Substitutions in a 63-residue minibinder against an F5/8 type C domain-containing protein

The target is an F5/8 type C domain-containing protein from Actinomycetes; the sequence used may be one domain of it.

Target sequence: MRAALWNYVNTPYLFTWDGFQVAEIEPWQEEGETWRRLRVQFPDYVDTHSRVQTFYFGAEDVLLRRQDYDVDIRGGVPRAHYTMDHVSVDGFSFPTRRRVVARNPDDTTEAEPVFVSLDVTSISLS

Starting binder sequence: MPVTILLDEVKDPDIHNIAMSILNEVGEDMEYILRRSTKRKAILEIKVKVYGVPMRATIILIQ

In silico complex, binder last:
Amino acid sequence: MRAALWNYVNTPYLFTWDGFQVAEIEPWQEEGETWRRLRVQFPDYVDTHSRVQTFYFGAEDVLLRRQDYDVDIRGGVPRAHYTMDHVSVDGFSFPTRRRVVARNPDDTTEAEPVFVSLDVTSISLS
Amino acid sequence: MPVTILLDEVKDPDIHNIAMSILNEVGEDMEYILRRSTKRKAILEIKVKVYGVPMRATIILIQ
């Protein structure tokens, strides 16, 4: 079986697929902004590290700010994946910077260590 | 149409899963853009640091 590592697939469109359970939960305050949160249970037919994930969106622009998950194969190690520095590409907003950090039980996060950092340094369409 | 990448050389499953999840999300966004345009490919230059280990990658998406 090919492991589909899609925890960070652009999830708004995935939420409309059969079997996804989506619930809005209490909003979150971070960086002087209000972020709306969707708790999502992924159906069994989707391979994932975490069946329940929480997606944080800017209340006004609906851009993904943060995605929480627990790494199931490590007994549920809590992670937060931040998405930031969006640019516009042909009418789509596209994040160019990502950081993965540890998450605390109260959903606060640690600035260090950064387990994964990803930067898109250039985009070329041809 | 998601792009699937096989990473046979990464031994830590947490690092492999996190890196693959990030790369798949980036690839899917570009696939949407290419599907809706006359462009046939997107080339993304990526800097990644996984548990402090830096690497560079190029992701090429083709319509």
């Amino acid at each position: 079986m090919r492991a589909a590592l899609w925890n960070y697939v652009n999830t708004p469109y995935l939420f409309t697929w059969d079997g996804f359970q989506v619930a809005e939960i209490e909003p979150w305050q971070e960086e002087g902004e209000t972020w709306r949160r969707l708790r999502v249970q992924f159906p069994d037919y989707v391979d994932t590290h975490s069946r329940v994930q929480t997606f944080y969106f800017g209340a006004e622009d609906v851009l993904l700010r943060r995605q929480d998950y627990d790494v199931d194969i490590r007994g549920g190690v809590p992670r937060a994946h931040y998405t930031m520095d969006h640019v516009s590409v042909d009418g789509f907003s596209f994040p160019t910077r990502r950081r993965v950090v540890a998450r605390n039980p109260d959903d606060t996060t640690e600035a260090e260590p950064v387990f994964v950092s990803l930067d898109v340094t250039s985009i070329s369409l041809s | 149409m998601p792009v699937t990448i096989l990473l046979d050389e990464v031994k830590d499953p947490d690092i492999h899963n996190i890196a693959m999840s990030i790369l798949n999300e980036v690839g899917e966004d570009m696939e949407y853009i290419l599907r809706r345009s006359t462009k046939r490919k997107a080339i993304l230059e990526i800097k990644v640091k996984v548990y402090g280990v830096p690497m560079r990658a190029t992701i090429i998406l083709i319509q």

Every structure and every effect on binding described here is a prediction model's reasonable guess, not a laboratory measurement.

The first variant carries T4E and S21W. Direction of predicted binding to the target: downward. The starting design remains the parent. In it, T4 on strand 1 has no steady contact with the target, while S21 on helix 1 packs against the target's N7 and its side chain hydrogen-bonds to that residue's backbone. The model cannot place the variant with confidence, so its new contacts are unknown. Tryptophan is far larger than serine, and probably does not fit where S21 sits close to N7.

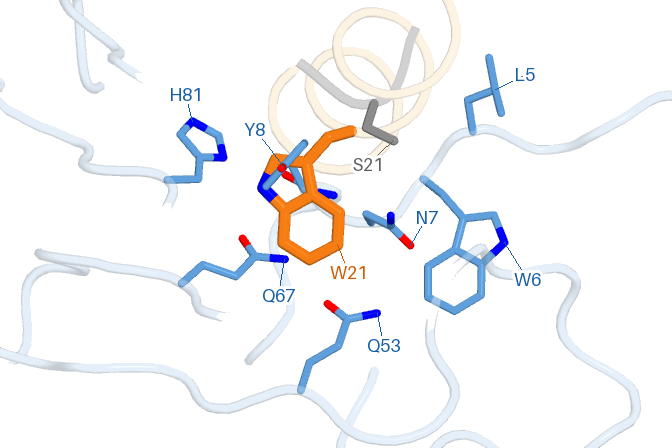
The variant's S21W laid onto the earlier design's pose, with the old side chain gray, the new one orange and target residues including N7, L5 and Y8 blue. Only one of the repeated predictions is pictured each time, with dashes for its possible hydrogen bonds; the text counts only contacts that most of the models share.

Next come I22V, L44E and Y51W together. The binding call for this set against the target is a loss, and a large one by prediction, so the parent is unchanged. In the parent, I22 on helix 1 packs on the target's R98 and L118, L44 on strand 2 packs on F94 and V120, and Y51, in the loop after that strand, packs on F115, hydrogen-bonds to R79 and pairs with F115 through its backbone. No reliable pose emerges for the variant. The likeliest problem is L44E, which puts a charge where a greasy side chain met F94 and V120, though the set does not isolate it.

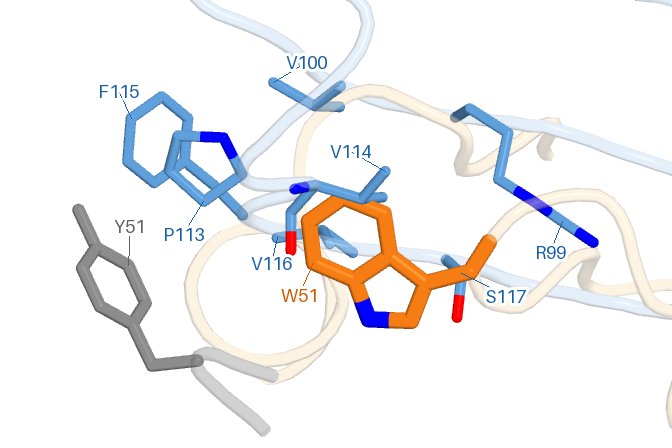
Y51W, with the variant laid onto the earlier design's pose, near target residues F115, V114 and V116.

The next variant combines M20I and V50T. Against the running best, it is predicted to leave the binder a poorer binder, and neither substitution is kept. M20 on helix 1 makes no steady contact with the target in the parent. V50, near the end of strand 2, packs on the target's V116. The interface of the variant is not resolved with any certainty. Threonine is more polar than valine, which may weaken the contact with V116, but the M20 change could matter as well.

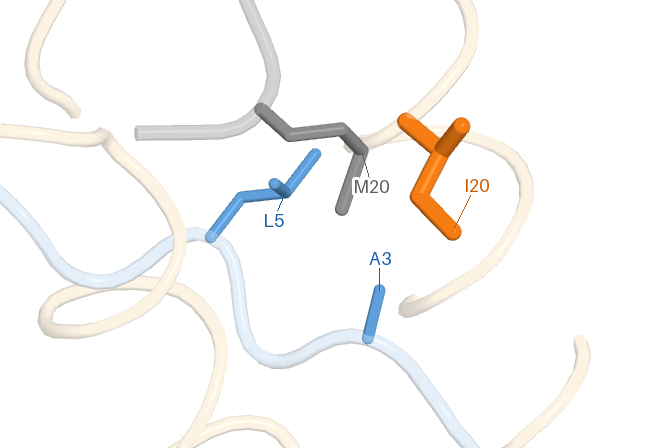
M20I, with the variant laid onto the earlier design's pose, near target residues A3 and L5.

R36F and L44T are tried together; binding to the target drops, per model, and the parent stands. R36, near the end of helix 1, lies against the target's F92, and L44 on strand 2 packs on F94 and V120. With both replaced, the model settles on no dependable arrangement. Threonine is smaller and more polar than leucine, so it probably covers F94 and V120 less well. What phenylalanine does at position 36 cannot be read from this result.

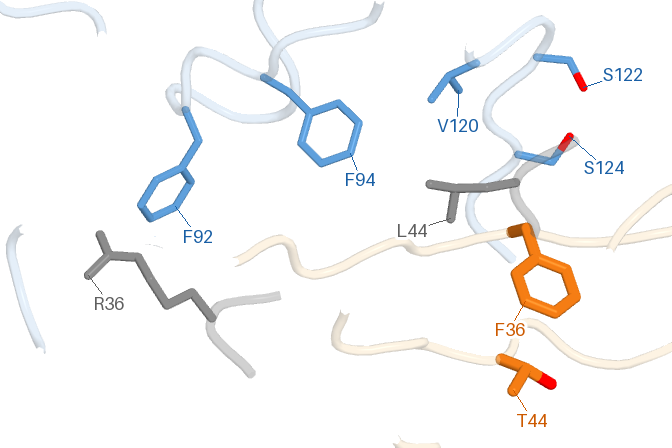
R36F and L44T, with the variant laid onto the earlier design's pose, near target residues F92, F94 and V120.

Here's what D14Y, I18M and K47H do to this binder: together they lower its predicted affinity, and none is carried forward. In the parent, D14 at the start of helix 1 packs on the target's V71 and R74 and forms a salt bridge with R74. I18, further along the helix, packs on V100 and V116. K47 on strand 2 pairs with D119 through its backbone. The variant's pose is too uncertain to list contacts. Tyrosine carries no negative charge, so the salt bridge to R74 is presumably lost, which may be part of the cost.

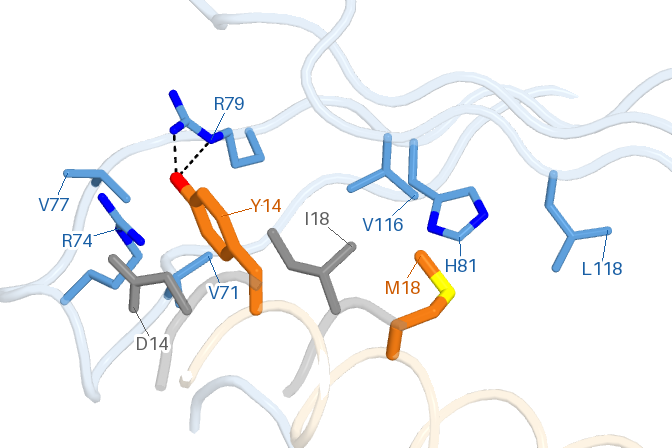
D14Y and I18M near target residues V71, R74 and V116.

H16V and N17L make up the next variant. Direction of predicted binding: downward, with the parent kept. H16 on helix 1 has no steady target contact, but its neighbor N17 packs on the target's H49 and hydrogen-bonds to it. Once again the model gives no trustworthy placement. Leucine cannot make a side-chain hydrogen bond, so the link to H49 is probably gone; whether H16V adds to the loss is unclear.

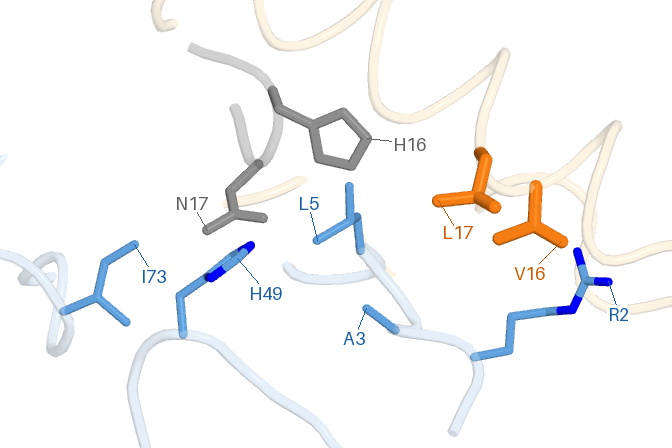
H16V and N17L, with the variant laid onto the earlier design's pose, near target residues H49, L5 and I73.

The following variant has D12E, D14H and E25R. The binding call against the target is a predicted loss, and the parent holds its place. All three residues face arginines on the target: D12, in the loop before helix 1, and D14 both form salt bridges with R74, while E25, midway along the helix, packs on Y8 and R98 and forms a salt bridge with R98. The variant's contacts cannot be assigned. E25R sets a positive charge against a positive charge, a likely source of repulsion, and D14H gives up an acid near R74. D12E keeps its charge and is harder to blame.

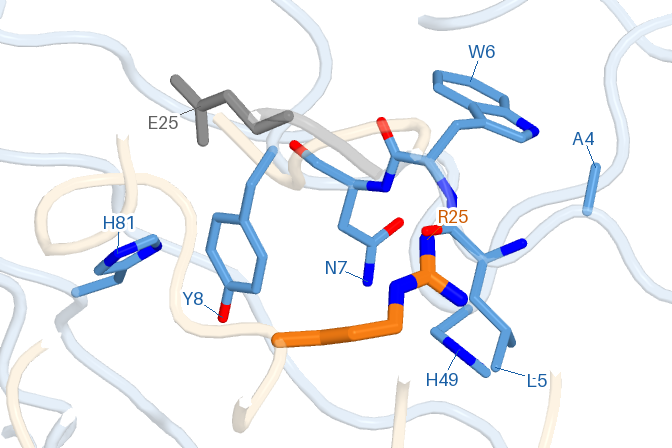
E25R, with the variant laid onto the earlier design's pose, near target residues Y8, W6 and H81.

Now I5D and P13Y. Against the running best, the pair is predicted to leave the binder a much poorer binder, so both are dropped. I5 on strand 1 has no steady contact with the target, and P13, where helix 1 begins, packs on I73. The model finds no convincing pose. Since I5 is not at the interface, a charge there may instead disturb the binder's own fold, but the contacts do not show this, and P13Y may share the blame.

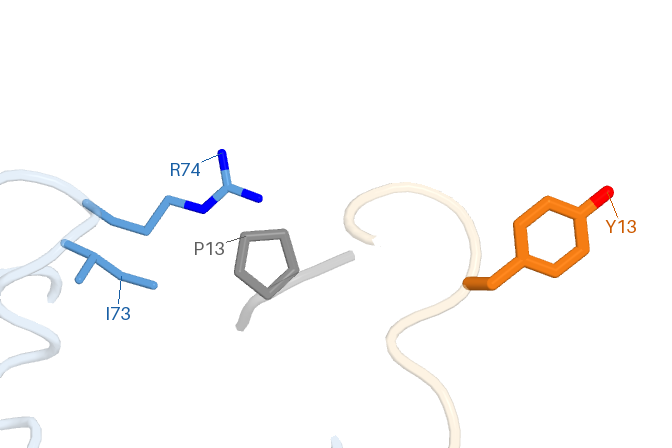
P13Y, with the variant laid onto the earlier design's pose, near target residues I73 and R74.

N17R, M20V and Y51L are tried as a set; predicted binding drops, and the parent is retained. N17 again starts from its packing and hydrogen bond with the target's H49, M20 from no steady contact, and Y51 from its packing on F115, its side-chain hydrogen bond to R79 and its backbone pairing with F115. The new interface is left undefined. Arginine is much bulkier than asparagine and charged, so it may not be accommodated beside H49, but three changes at once leave the cause open.

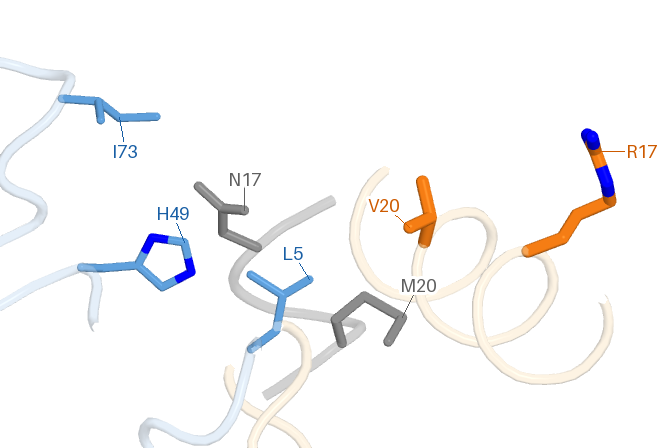
N17R and M20V, with the variant laid onto the earlier design's pose, near target residues H49, L5 and I73.

Here's what E28D, R36P and R40N do to this binder: in combination they lower its predicted affinity, and the parent does not change. E28 on helix 1 has no steady target contact. R36 packs on the target's F92 near the helix end, and R40 opens strand 2 by pairing with S126 through its backbone. The model offers no firm view of the variant's interface. Proline is poorly tolerated within helices, so R36P is a plausible culprit, though not an isolated one.

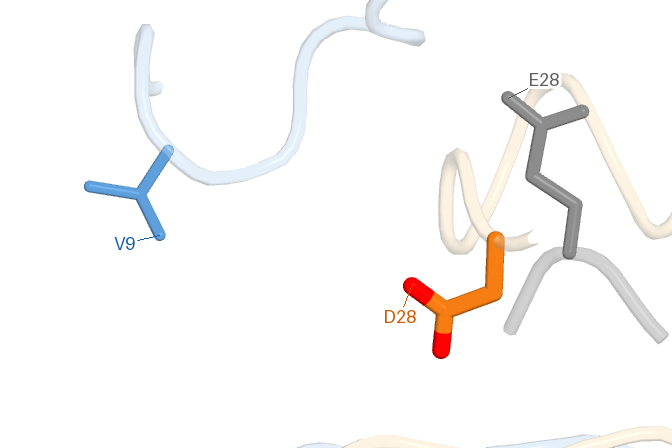
E28D near target residue V9.

The next variant pairs I22H with V48Q. Direction of predicted binding: sharply downward, and the parent stays. I22 on helix 1 packs on the target's R98 and L118, and V48 on strand 2 reaches L118 too. No pose can be relied on after the change. Both substitutions swap a greasy side chain for a polar one around L118, which probably weakens the hydrophobic contact there.

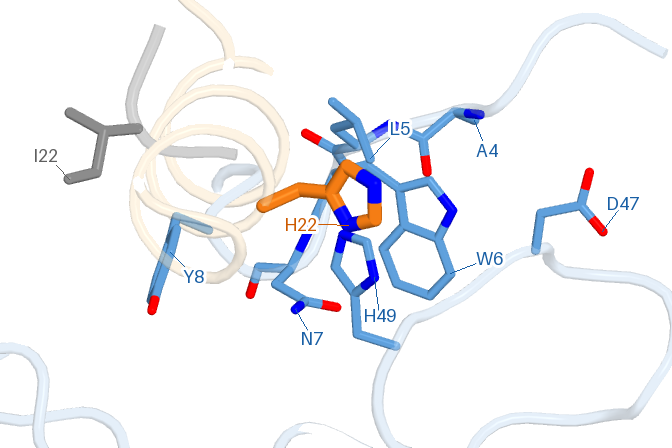
I22H, with the variant laid onto the earlier design's pose, near target residues L5, W6 and H49.

Next are Y32W and I46V. The binding call against the target is a gain, and a large one by prediction, so this variant becomes the parent with both substitutions carried forward. Y32, on the later half of helix 1, had no steady contact; W32 packs on the target's A4. I46 on strand 2 packed on L118 and V120, while the smaller V46 keeps only L118. The binder also shifts on the target, and D12 and D14 lose their salt bridges with R74. The larger aromatic surface of W32 may help, but the contacts do not fully explain so large a gain, and the two changes are not separated.

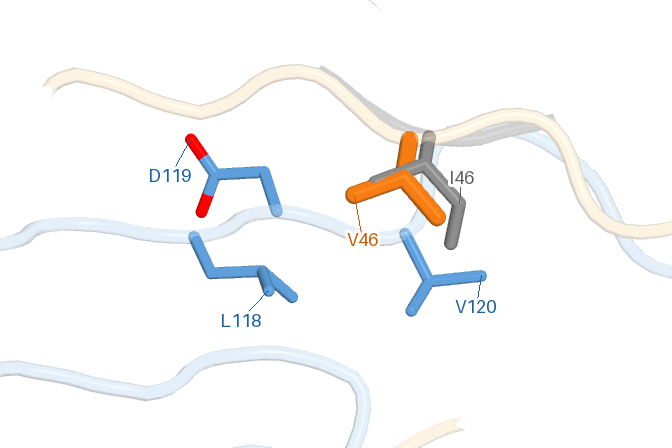
I46V near target residues L118, D119 and V120.

On this new parent come N17A and L44H. Against the running best, the pair is predicted to leave the binder a much poorer binder, and neither is kept. In the shifted pose N17 no longer has a steady target contact; A17 packs on Y69. L44 had been packing on F94, and H44 holds nothing steadily. The binder moves again, and D14, V50 and V53 pick up contacts with V116, F94 and V89, yet these do not rescue the prediction. Losing a greasy side chain at 44 is the likelier cause, since histidine is more polar.

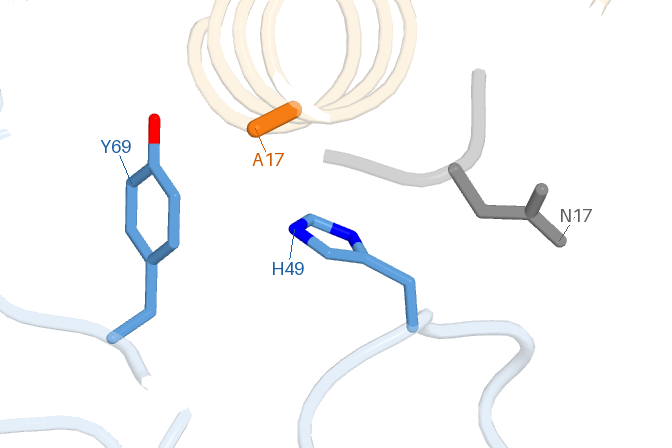
N17A, with the old binder laid onto the new pose, near target residues H49 and Y69.

D14E, D29Q and R40K are tried together; binding to the target rises, per model, and all three join the parent. D14 had no steady contact after the earlier shift, whereas E14 forms a salt bridge with the target's R74. D29, on helix 1, packed on F94 and formed a salt bridge with R98; Q29 packs on F94 and P95 and hydrogen-bonds to R98. K40 keeps the backbone pairing with S126. The pose shifts, I22 gains packing on H81, and Y51 gains a hydrogen bond to R74. Glutamate's longer side chain may help it reach R74, but the gain belongs to the set.

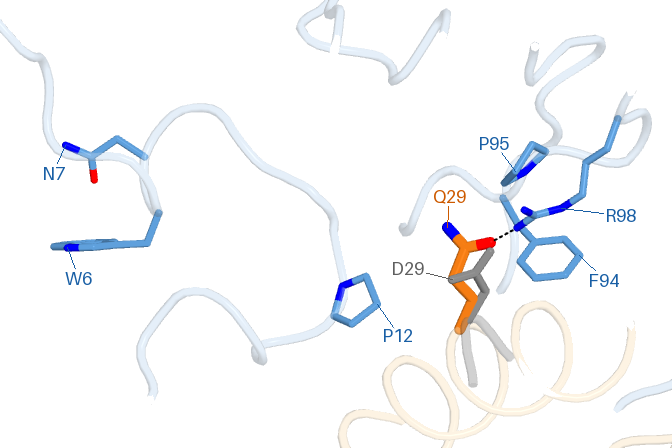
D29Q near target residues F94, P95 and R98.

The next variant has I33K and A42E. Here's what they do to this binder: they lower its predicted affinity by a large margin, and the parent is kept. I33, near the end of helix 1, packs on the target's V89, F92 and F94, and K33 has no steady contact. A42 on strand 2 only grazes S124 and L125, and E42 loses even that. The binder ends up in a different pose. A charged lysine is a poor match for that greasy patch, which probably accounts for much of the loss, although A42E is not ruled out.

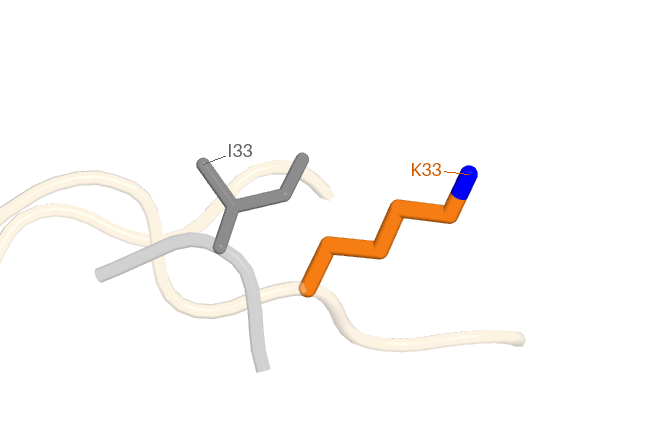
I33K, with the old binder laid onto the new pose and no target residue close enough to be drawn.

E45L and K47Q form the following variant. Direction of predicted binding: none, so the parent remains. Both residues lie on strand 2. E45 pairs with the target's T121 and S122 through its backbone and packs on S122; K47 pairs with D119 the same way and packs on T121. L45 and Q47 keep all of these contacts, and W32 adds packing on W6. Much of the contact here comes from the backbone, which probably makes the side chains easy to exchange.

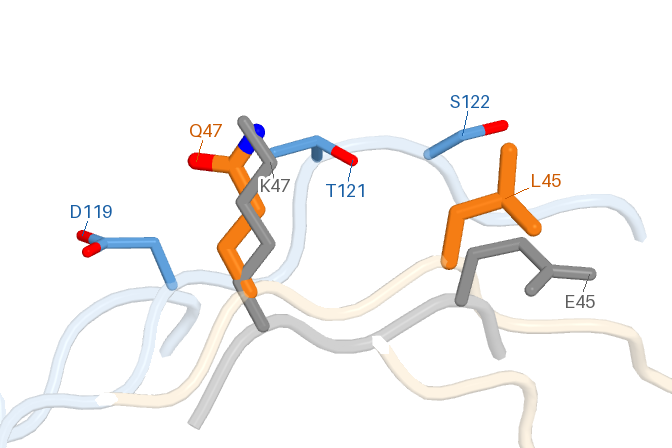
E45L and K47Q near target residues D119, T121 and S122.

With R36K, L44I and K47V, the binding call against the target is no change, by prediction, and the parent is not replaced. K36 still packs on the target's F92. I44 keeps V120 but loses F94, and V47 keeps its backbone pairing with D119 while losing T121. M30 on helix 1 also loses its contact with I123. Each replacement resembles the original in charge or greasiness, or leaves the backbone pairing in place, which may be why the small losses cost little.

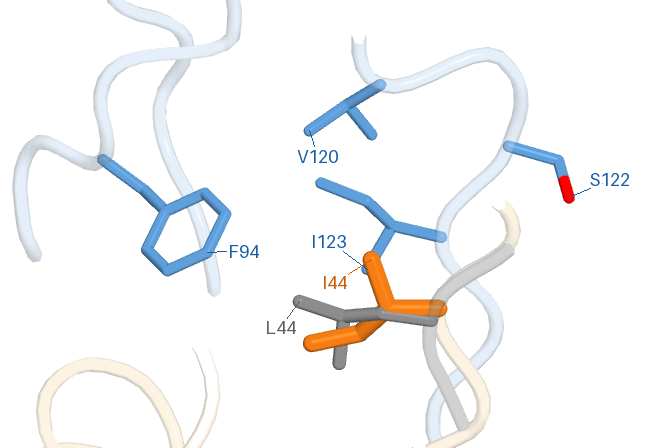
L44I near target residues F94, V120 and I123.

A42Y, E45P and Y51R come next. Against the running best, they are predicted to leave the binder an unchanged binder, and none is adopted. Y42 packs on the target's V89 and L125 and hydrogen-bonds to D90. P45 keeps its pairing with T121 but loses that with S122, though it still packs there. R51 keeps only its backbone pairing with F115, giving up the packing and the hydrogen bond to R74. Elsewhere, K39 gains a salt bridge with D90, L44 and V48 gain packing on I123 and L118, and Q29 and M30 lose contacts with P95 and I123. The gains and losses probably offset each other.

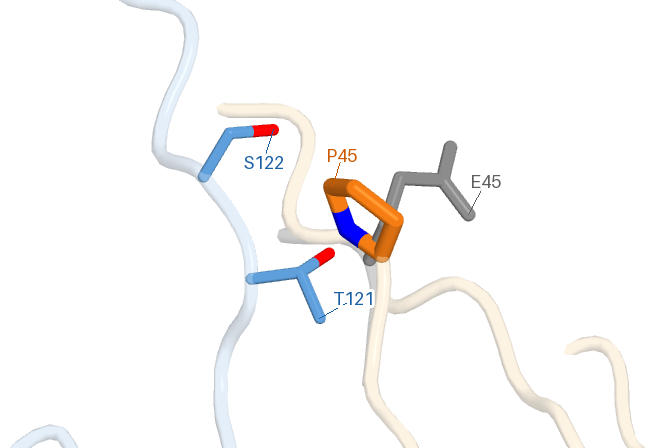
E45P near target residues T121 and S122.

K41D and I43F are tried together; binding to the target holds steady, per model, and the parent stays. Both sit on strand 2, where K41 pairs with the target's S126 and I43 with S124, each through its backbone. D41 and F43 keep exactly those pairings. Since the listed contacts do not involve the side chains, reversing a charge or adding an aromatic ring probably has little to act on.

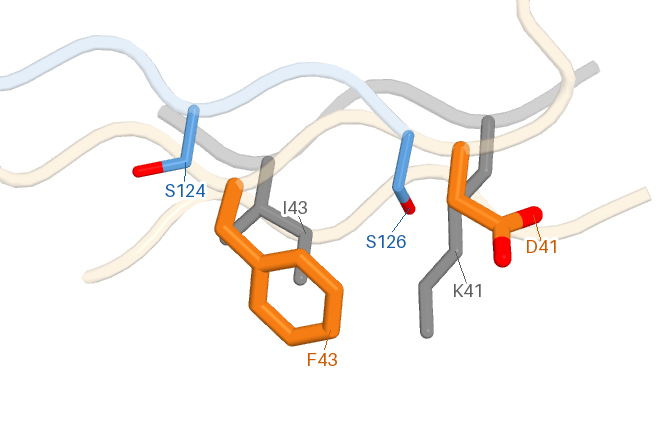
K41D and I43F near target residues S124 and S126.

The overall best is therefore the parent carrying Y32W, I46V, D14E, D29Q and R40K, and it is predicted to bind far better than the starting design.

Final binder sequence: MPVTILLDEVKDPEIHNIAMSILNEVGEQMEWILRRSTKKKAILEVKVKVYGVPMRATIILIQ

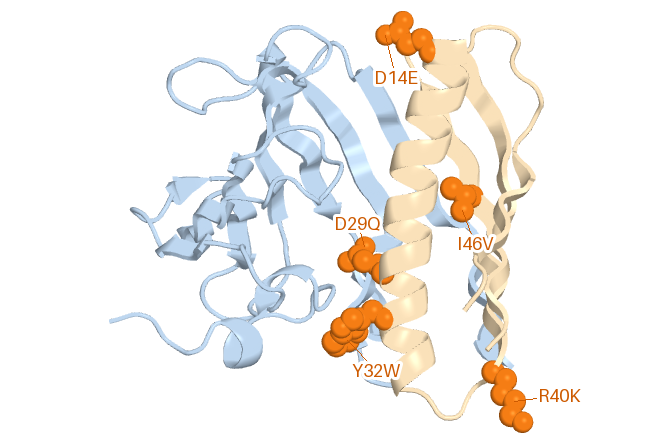
The whole final complex, with the target pale blue, the binder pale orange and the side chains that differ from the start shown as orange spheres.

Taken together, the predictions favor a binder that meets this target with two elements. Strand 2, from K40 to Y51, pairs with the target's F115 to S126 through its backbone. Positions 41, 43, 45 and 47 tolerate varied side chains there, although K47H appears in one losing set. The greasy positions are less forgiving. Position 44 favors leucine or isoleucine against F94 and V120, and every set placing glutamate, threonine or histidine there does worse. V48 and V50 also appear best left greasy, on thinner evidence.

On helix 1, the predictions favor greasy residues at 22 and 33, facing L118 and the patch formed by V89, F92 and F94. They favor an acid at 14 for R74, and an acid at 25 for R98, where glutamine at 29 also makes a hydrogen bond. Position 36 accepts arginine or lysine against F92, while phenylalanine and proline occur only in losing sets. Tryptophan at 32 and valine at 46 arrive with the largest gain, but their shares are unknown.

What to avoid, on these predictions, is a polar or charged side chain in the greasy patches, a positive charge facing the target's arginines, and bulk at position 21 near N7. Most of these lessons rest on substitutions made together, so they are best treated as leads to test one at a time.